Mutations in a minibinder against an Actinomycetota response regulator

The target is a response regulator from Actinomycetota, or possibly one domain of it: MMDQVRVVIAEDEAIIRLDLRETLESSGYIVVAETGRGDEAVKLVSHHKPDVVILDVKMPGVDGIQAAREIASVEDTAVVILTAFSQRELIDEAVDAGALAYLVKPFEQSDLVPAIEIARRRHQEMRELSDQAKTLEERLEARKLIEKAKGFLVEKNSISENEAFKFIQKTAMSTRKAMVDIAQEIISENLE

The starting binder has 63 residues in three helices and their connecting loops: SEAEIRMIEKSLILLTFIARRKPPGAEDRFMRLYNALMELVESKEHKRILREIKKELLRILRS

Computed backbone of the complex, before any changes:
Amino acid sequence: MMDQVRVVIAEDEAIIRLDLRETLESSGYIVVAETGRGDEAVKLVSHHKPDVVILDVKMPGVDGIQAAREIASVEDTAVVILTAFSQRELIDEAVDAGALAYLVKPFEQSDLVPAIEIARRRHQEMRELSDQAKTLEERLEARKLIEKAKGFLVEKNSISENEAFKFIQKTAMSTRKAMVDIAQEIISENLE
Amino acid sequence: SEAEIRMIEKSLILLTFIARRKPPGAEDRFMRLYNALMELVESKEHKRILREIKKELLRILRS
């Protein structure tokens, strides 16, 4: 269950949508919702939180490229675009909107599964890079707070910077808190 | 209706693709889609035409 990939489909033609659903299900995917409208697709992704959304380019309401832009900006969902051969020039726009893979209609199962898995892999890589950037920002802020707390301890308690650092370190260990938490407490107590 | 004609046209592009490319499971996929299309079509004239087109496409698929 938690290893199965959850998919939302957005395709306005009923028979093409049925074919896509059945092909996905026969490939081991779970289709959690489907729609013929781009505005509905955005809402269904927000509600169902699928791993993947498959969006036709042409749909009533919001078109598939705009839906991709909205979904990619706020949801943790990999975006795959369906395009007709005559619409291949829209692929660059779809990529700029956040699509991670595309599929040309009509398609075979042998085209569909790789497109989805490429999109999922690209999505995972993007998440990992974003997490690394947040971690770096957190580490830099922690260093800044610790240096500030050391400064307060040196000034107020007439100890060396090394002694101030060891105090913060020992206090963090004994209280089972991060050093940055101890630094924040020291700063808060001295900003009166 | 005009919407029904457009649905039929786009569906026939898919059905023809299946019949000519003959991917694994093509006949089962073709028949499921054809039957679903026939359930959506309201015009008796369009249904009659689709039955004739189905016969030709299945002949191609099975050739």

The site on the target combines a helical stretch (A14, I15, I16, L18, D19 and E22) with the loop residues E13, P106, F107 and E108, so hydrophobic side chains lie among acidic ones. On binder helix 1, K10 forms a salt bridge with target E13, S11 rests on I15, I13 on P106, L14 on I16 and D19, and F17 on P106 through E108, while R21 pairs with target E108. On binder helix 2, R29 pairs with target D19 and hydrogen bonds to the F107 backbone, R32 pairs with target E22, L33 covers target I15, L18 and D19, and L37 and L40 meet target I15.

All structures and changes in binding described here are computed, not measured. Each design is made from and compared with the working design, meaning the best so far, and mutations always refer to the binder.

R32->L/S43->D is a better predicted binder than the starting design. Binder position 32 gives up its salt bridge with target E22, and the leucine lies against that same residue, presumably along the nonpolar part of the glutamate. Loop position 43 has no lasting target contact as serine or aspartate. The salt bridge appears dispensable, though either mutation could account for the gain. Both enter the working design.

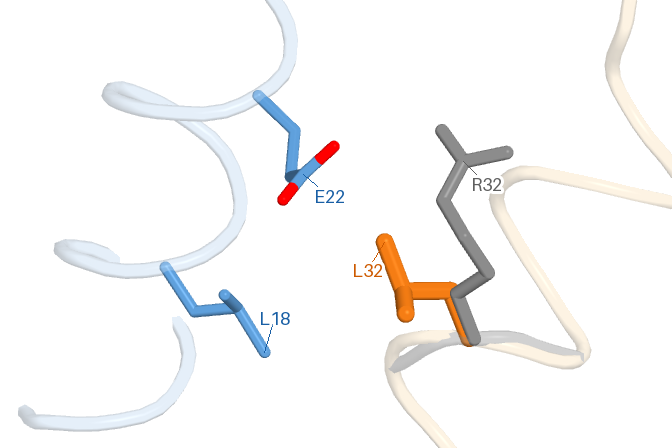
R32->L near target L18 and E22, with the old side chain in gray, the new one in orange and target residues in blue. In every panel, a dashed line is a polar contact in that particular model; the text follows the consensus of the predictions, so the two can differ.

With R6->K/L14->Y/R29->Q, predicted affinity falls sharply. The binder cannot be placed reliably, so only the old contacts offer clues. Tyrosine may be too large for the space binder L14 fills against target I16 and D19, and glutamine lacks the charge that pairs R29 with target D19. Binder R6 has no stable contact to lose. The mutations are dropped.

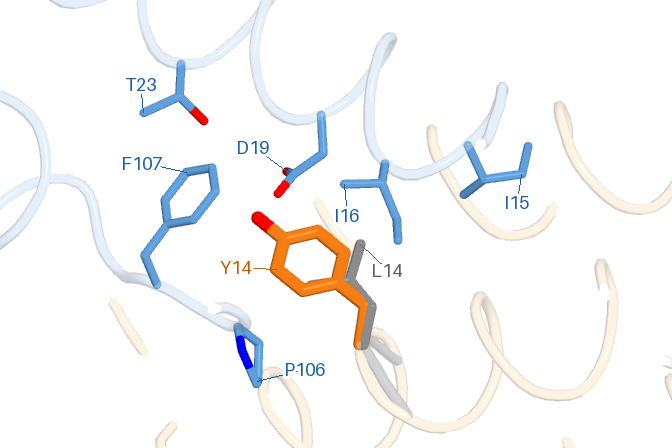
L14->Y laid onto the earlier pose, with target I15, I16, D19, T23, P106 and F107.

P23->S/M31->I/K44->E outperforms the working design in silico. In the binder loop, P23 only grazes target E108, whereas serine, which unlike proline can donate a hydrogen bond, forms one to it. Binder R21 now also packs against E108, and R29 gains a salt bridge to it. Positions 31 on helix 2 and 44 on helix 3 hold no target contact before or after. A fuller polar network around target E108 is a plausible explanation, although the serine is not tested alone. All three mutations are carried forward.

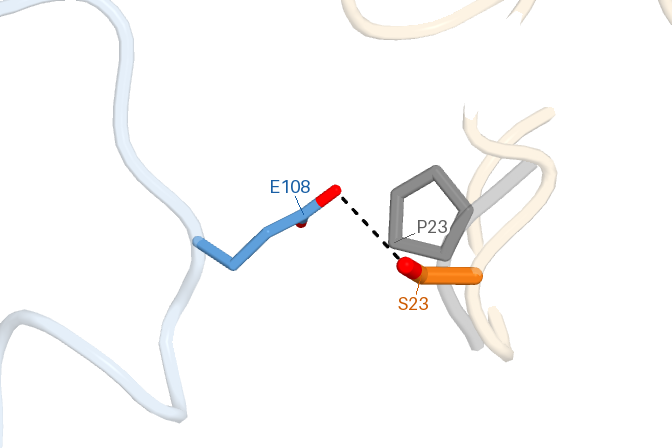
P23->S beside target E108.

Predicted binding is essentially unchanged by I13->E/L61->I. In the working design, binder I13 only brushes target P106, and glutamate loses even that contact. Position 61 on helix 3 is off the interface with either side chain. The isoleucine at 13 seems to contribute little, and neither mutation is kept.

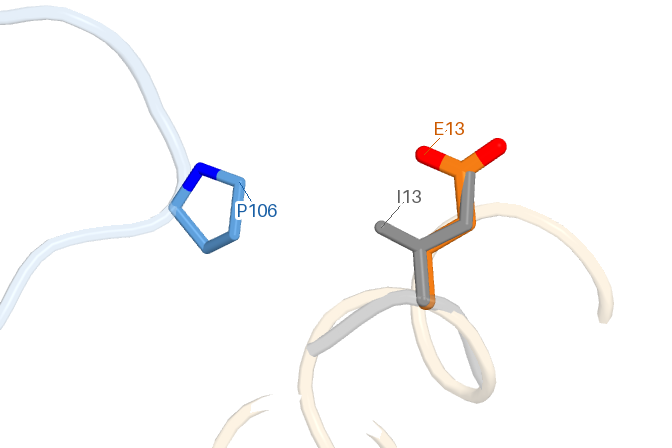
Binder I13->E beside target P106.

R29->F/L37->R is a much poorer predicted binder and is set aside. Its placement is uncertain, but the chemistry suggests a mismatch at both positions. Phenylalanine cannot reproduce the salt bridges from binder R29 to target D19 and E108, or its hydrogen bond to the F107 backbone. Arginine at 37 brings a charge to where leucine meets the hydrophobic target I15.

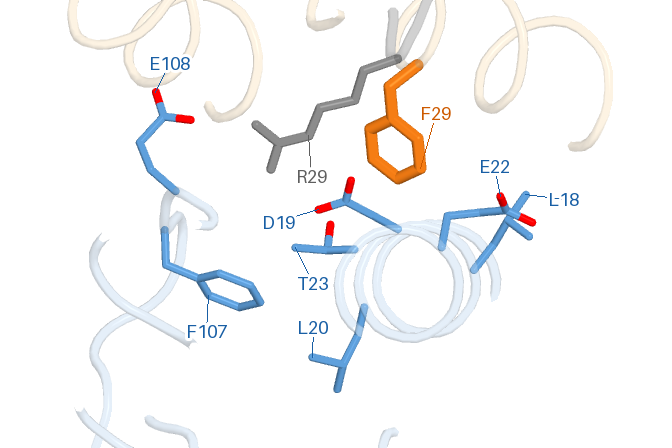
R29->F overlaid on the earlier pose, with target L18, D19, L20, E22, T23, F107 and E108.

For L14->E/R21->Q/L33->I, predicted binding is greatly reduced, and no dependable complex emerges. Glutamate at 14 would sit against target I16 and D19, pressing a negative charge onto a nonpolar side chain and another acid. Glutamine at 21 cannot keep the salt bridge to target E108, and isoleucine, branched closer to the backbone, may fit target I15, L18 and D19 less well than binder L33. Their separate effects are unknown, and none is retained.

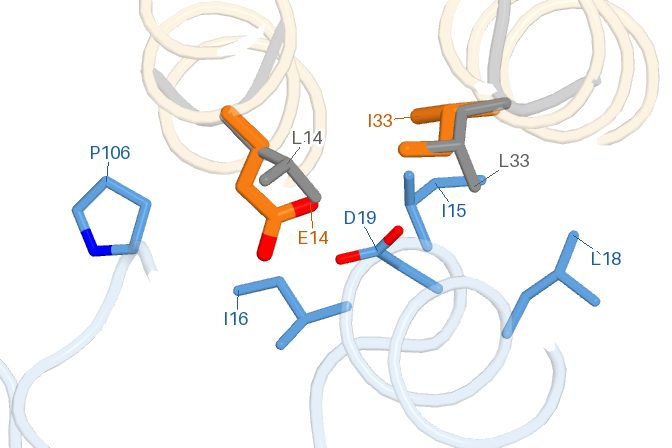
L33->I and L14->E on the earlier pose, with target I15, I16, L18, D19 and P106.

M7->Q/L14->K/R21->W underperforms badly in silico, again without a trustworthy structure. Lysine at 14 could in principle pair with target D19, but it replaces a leucine that also packs against target I16. Tryptophan at 21 removes a positive partner of target E108, while binder M7 has only a glancing contact with target E13 to lose. The working design stands.

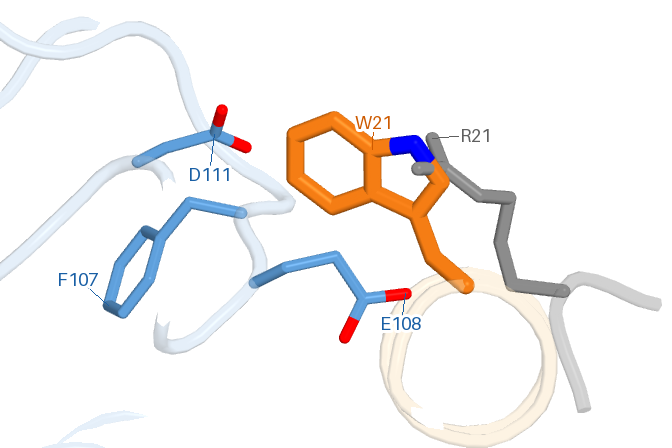
R21->W placed on the earlier pose, with target F107, E108 and D111.

F17->L/L32->M/L37->Y makes predicted affinity fall steeply and is discarded. The new contacts cannot be read with confidence. Leucine may be too small to span target P106 through E108 as binder F17 does, and tyrosine at 37 may crowd target I15. Methionine at 32 also alters the side chain facing target E22, so the loss cannot be assigned to one position.

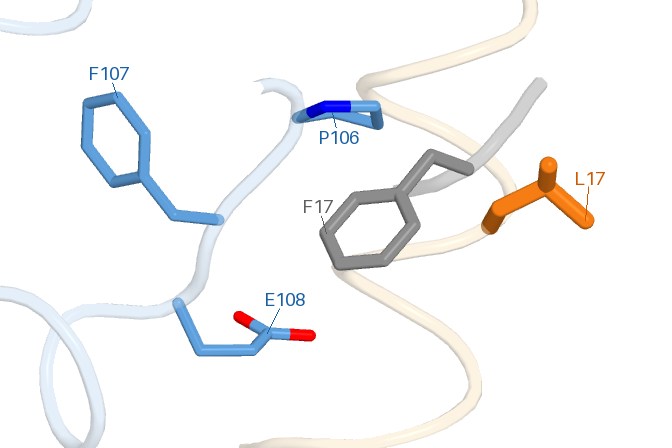
F17->L superimposed on the earlier pose, with target P106, F107 and E108.

L14->I/F17->L/R29->T is a far poorer predicted binder, with no well-defined position on the target. The first two mutations remain hydrophobic but reshape the surface that helix 1 presents to target I16, D19 and the P106 loop. Threonine at 29 is neutral and probably too short to link target D19, F107 and E108 as arginine does. None is carried forward.

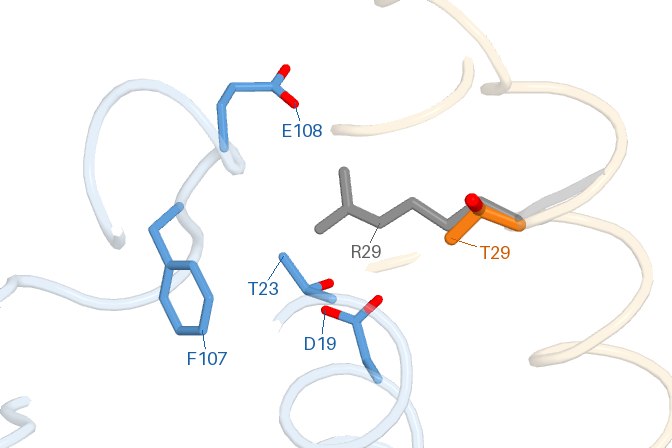
R29->T on the earlier pose, with target D19, T23, F107 and E108.

After S11->G/L37->T, predicted binding is strongly reduced. Both original side chains rest on target I15. Glycine loses that contact and threonine scarcely reaches it, which suggests that enclosing I15 matters, though glycine may also destabilize helix 1. The working design keeps S11 and L37.

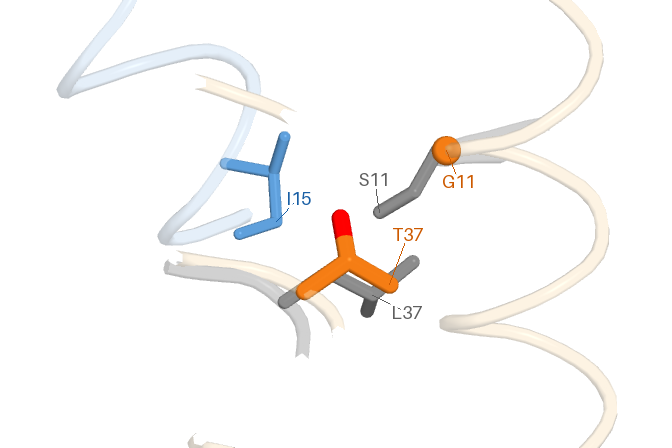
L37->T and S11->G around target I15.

I13->K/L33->M/L37->F underperforms in silico by a wide margin. Lysine at 13 skims target P106 much as isoleucine does. Methionine at 33 keeps target L18 and D19 but loses I15, which phenylalanine at 37 still contacts. On helix 1, binder S11 also comes off target I15, and binder L14 off target I16. The longer or bulkier side chains on helix 2 may be propping their neighbors away from the target. This design is not kept.

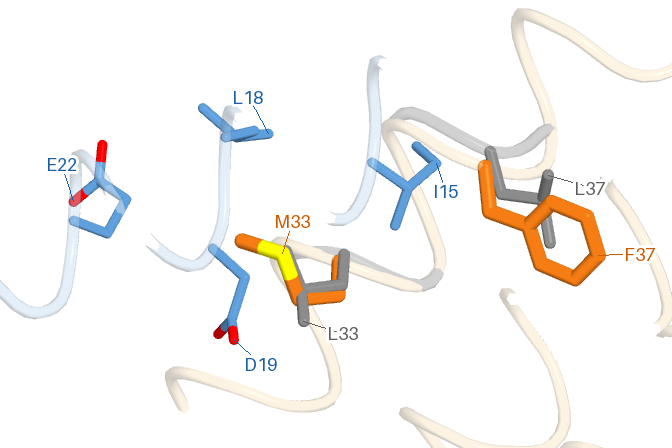
L33->M and L37->F with target I15, L18, D19 and E22.

With I13->V/L14->D/A36->Y, predicted affinity falls a long way, and the binding geometry is unresolved. Aspartate at 14 would place an acid beside target D19 and offer little to target I16. Tyrosine may not fit where binder A36 lightly touches target I15 and L18, while valine at 13 alters only a marginal contact with target P106. All three are dropped.

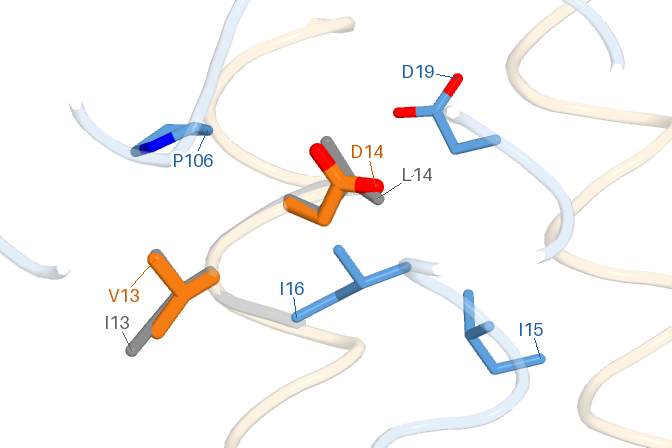
L14->D and I13->V laid onto the earlier pose, with target I15, I16, D19 and P106.

I13->L/F17->L gives a much poorer predicted binder and is rejected. Leucine at 17 still meets target P106 but no longer reaches F107 or E108, and leucine at 13 loses the faint contact with P106. Since I13->E/L61->I loses that faint contact at no apparent cost, the missing aromatic ring is the likelier cause, though F17->L is not tested alone.

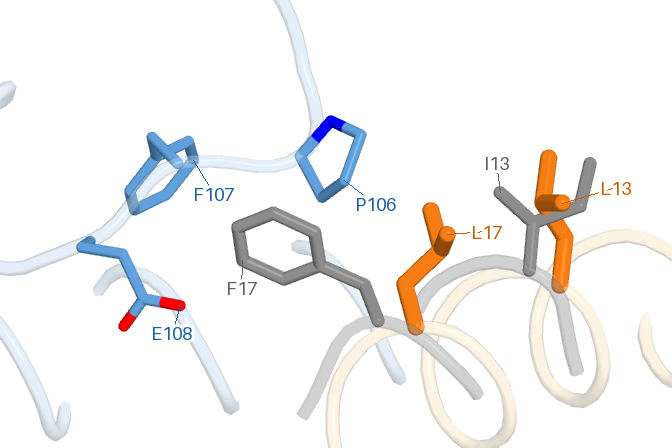
F17->L and I13->L with target P106, F107 and E108.

For E2->D/I13->E/Y34->F, predicted binding is improved. Binder positions 2 on helix 1 and 34 on helix 2 have no persistent target contact before or after, and glutamate at 13 gives up the light touch on target P106. The contacts do not explain the gain, and I13->E brings none when paired with L61->I. All three mutations join the working design.

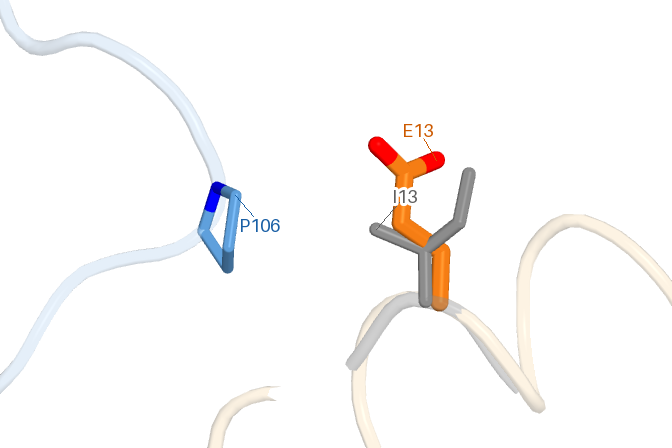
Binder I13->E next to target P106.

S11->A/A36->K/L37->Y heavily underperforms the new working design in silico. Lysine at 36 packs against target I15 and L18, which alanine only grazes. Tyrosine at 37 stays on target I15, and binder L32 gains target L18. However, alanine at 11 loses target I15, binder L14 loses target I16 and D19, and binder L33 loses target L18. The added bulk seems to make new contacts at the expense of the central ones, and the mutations are not adopted.

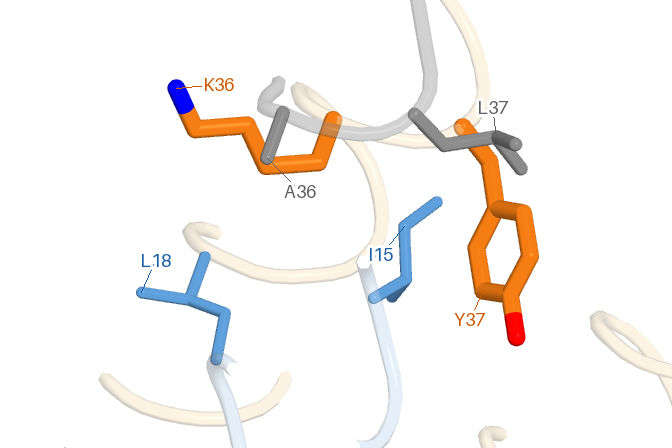
A36->K and L37->Y with target I15 and L18.

The best design overall carries E2->D/I13->E/P23->S/M31->I/R32->L/Y34->F/S43->D/K44->E. It is a far better predicted binder than the start, and its interface is modelled with confidence.

Its sequence is: SDAEIRMIEKSLELLTFIARRKSPGAEDRFILLFNALMELVEDEEHKRILREIKKELLRILRS

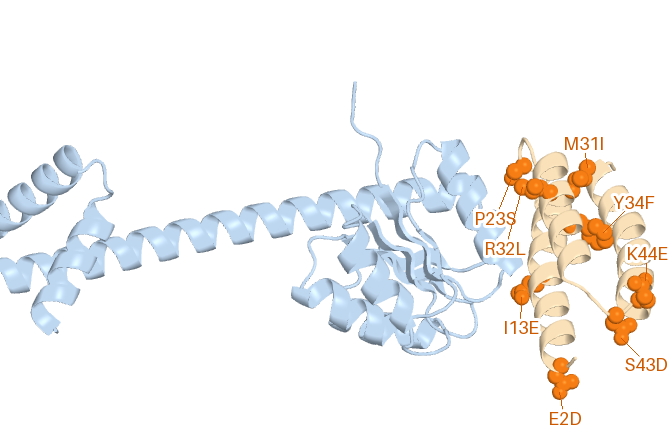
The final complex, with the target in pale blue, the binder in pale orange and side chains that differ from the start as orange spheres.

The predictions favor a closely fitted hydrophobic center bordered by partners for the target's acids, although the mutations come in groups and preferences at single positions are inferences. In the center, they favor the small S11 and leucines at binder 33, 37 and 40 around target I15, leucine at 14 against target I16 and D19, and the aromatic F17 across target P106 through E108. Around it, the best design keeps positive side chains at binder 10, 21 and 29, with K10 facing target E13, R21 facing E108 and R29 linking D19, E108 and the F107 backbone. It adds a hydrogen bond donor at binder 23 for target E108, and leucine at 32 suffices beside target E22.

The predictions disfavor designs that put charged, aromatic or beta-branched residues at binder 14, shrink F17, remove R21 or R29, replace S11, L33 or L37, or add bulk at 36. Predicted gains come from designs that change the rim and positions away from the target while leaving the center intact.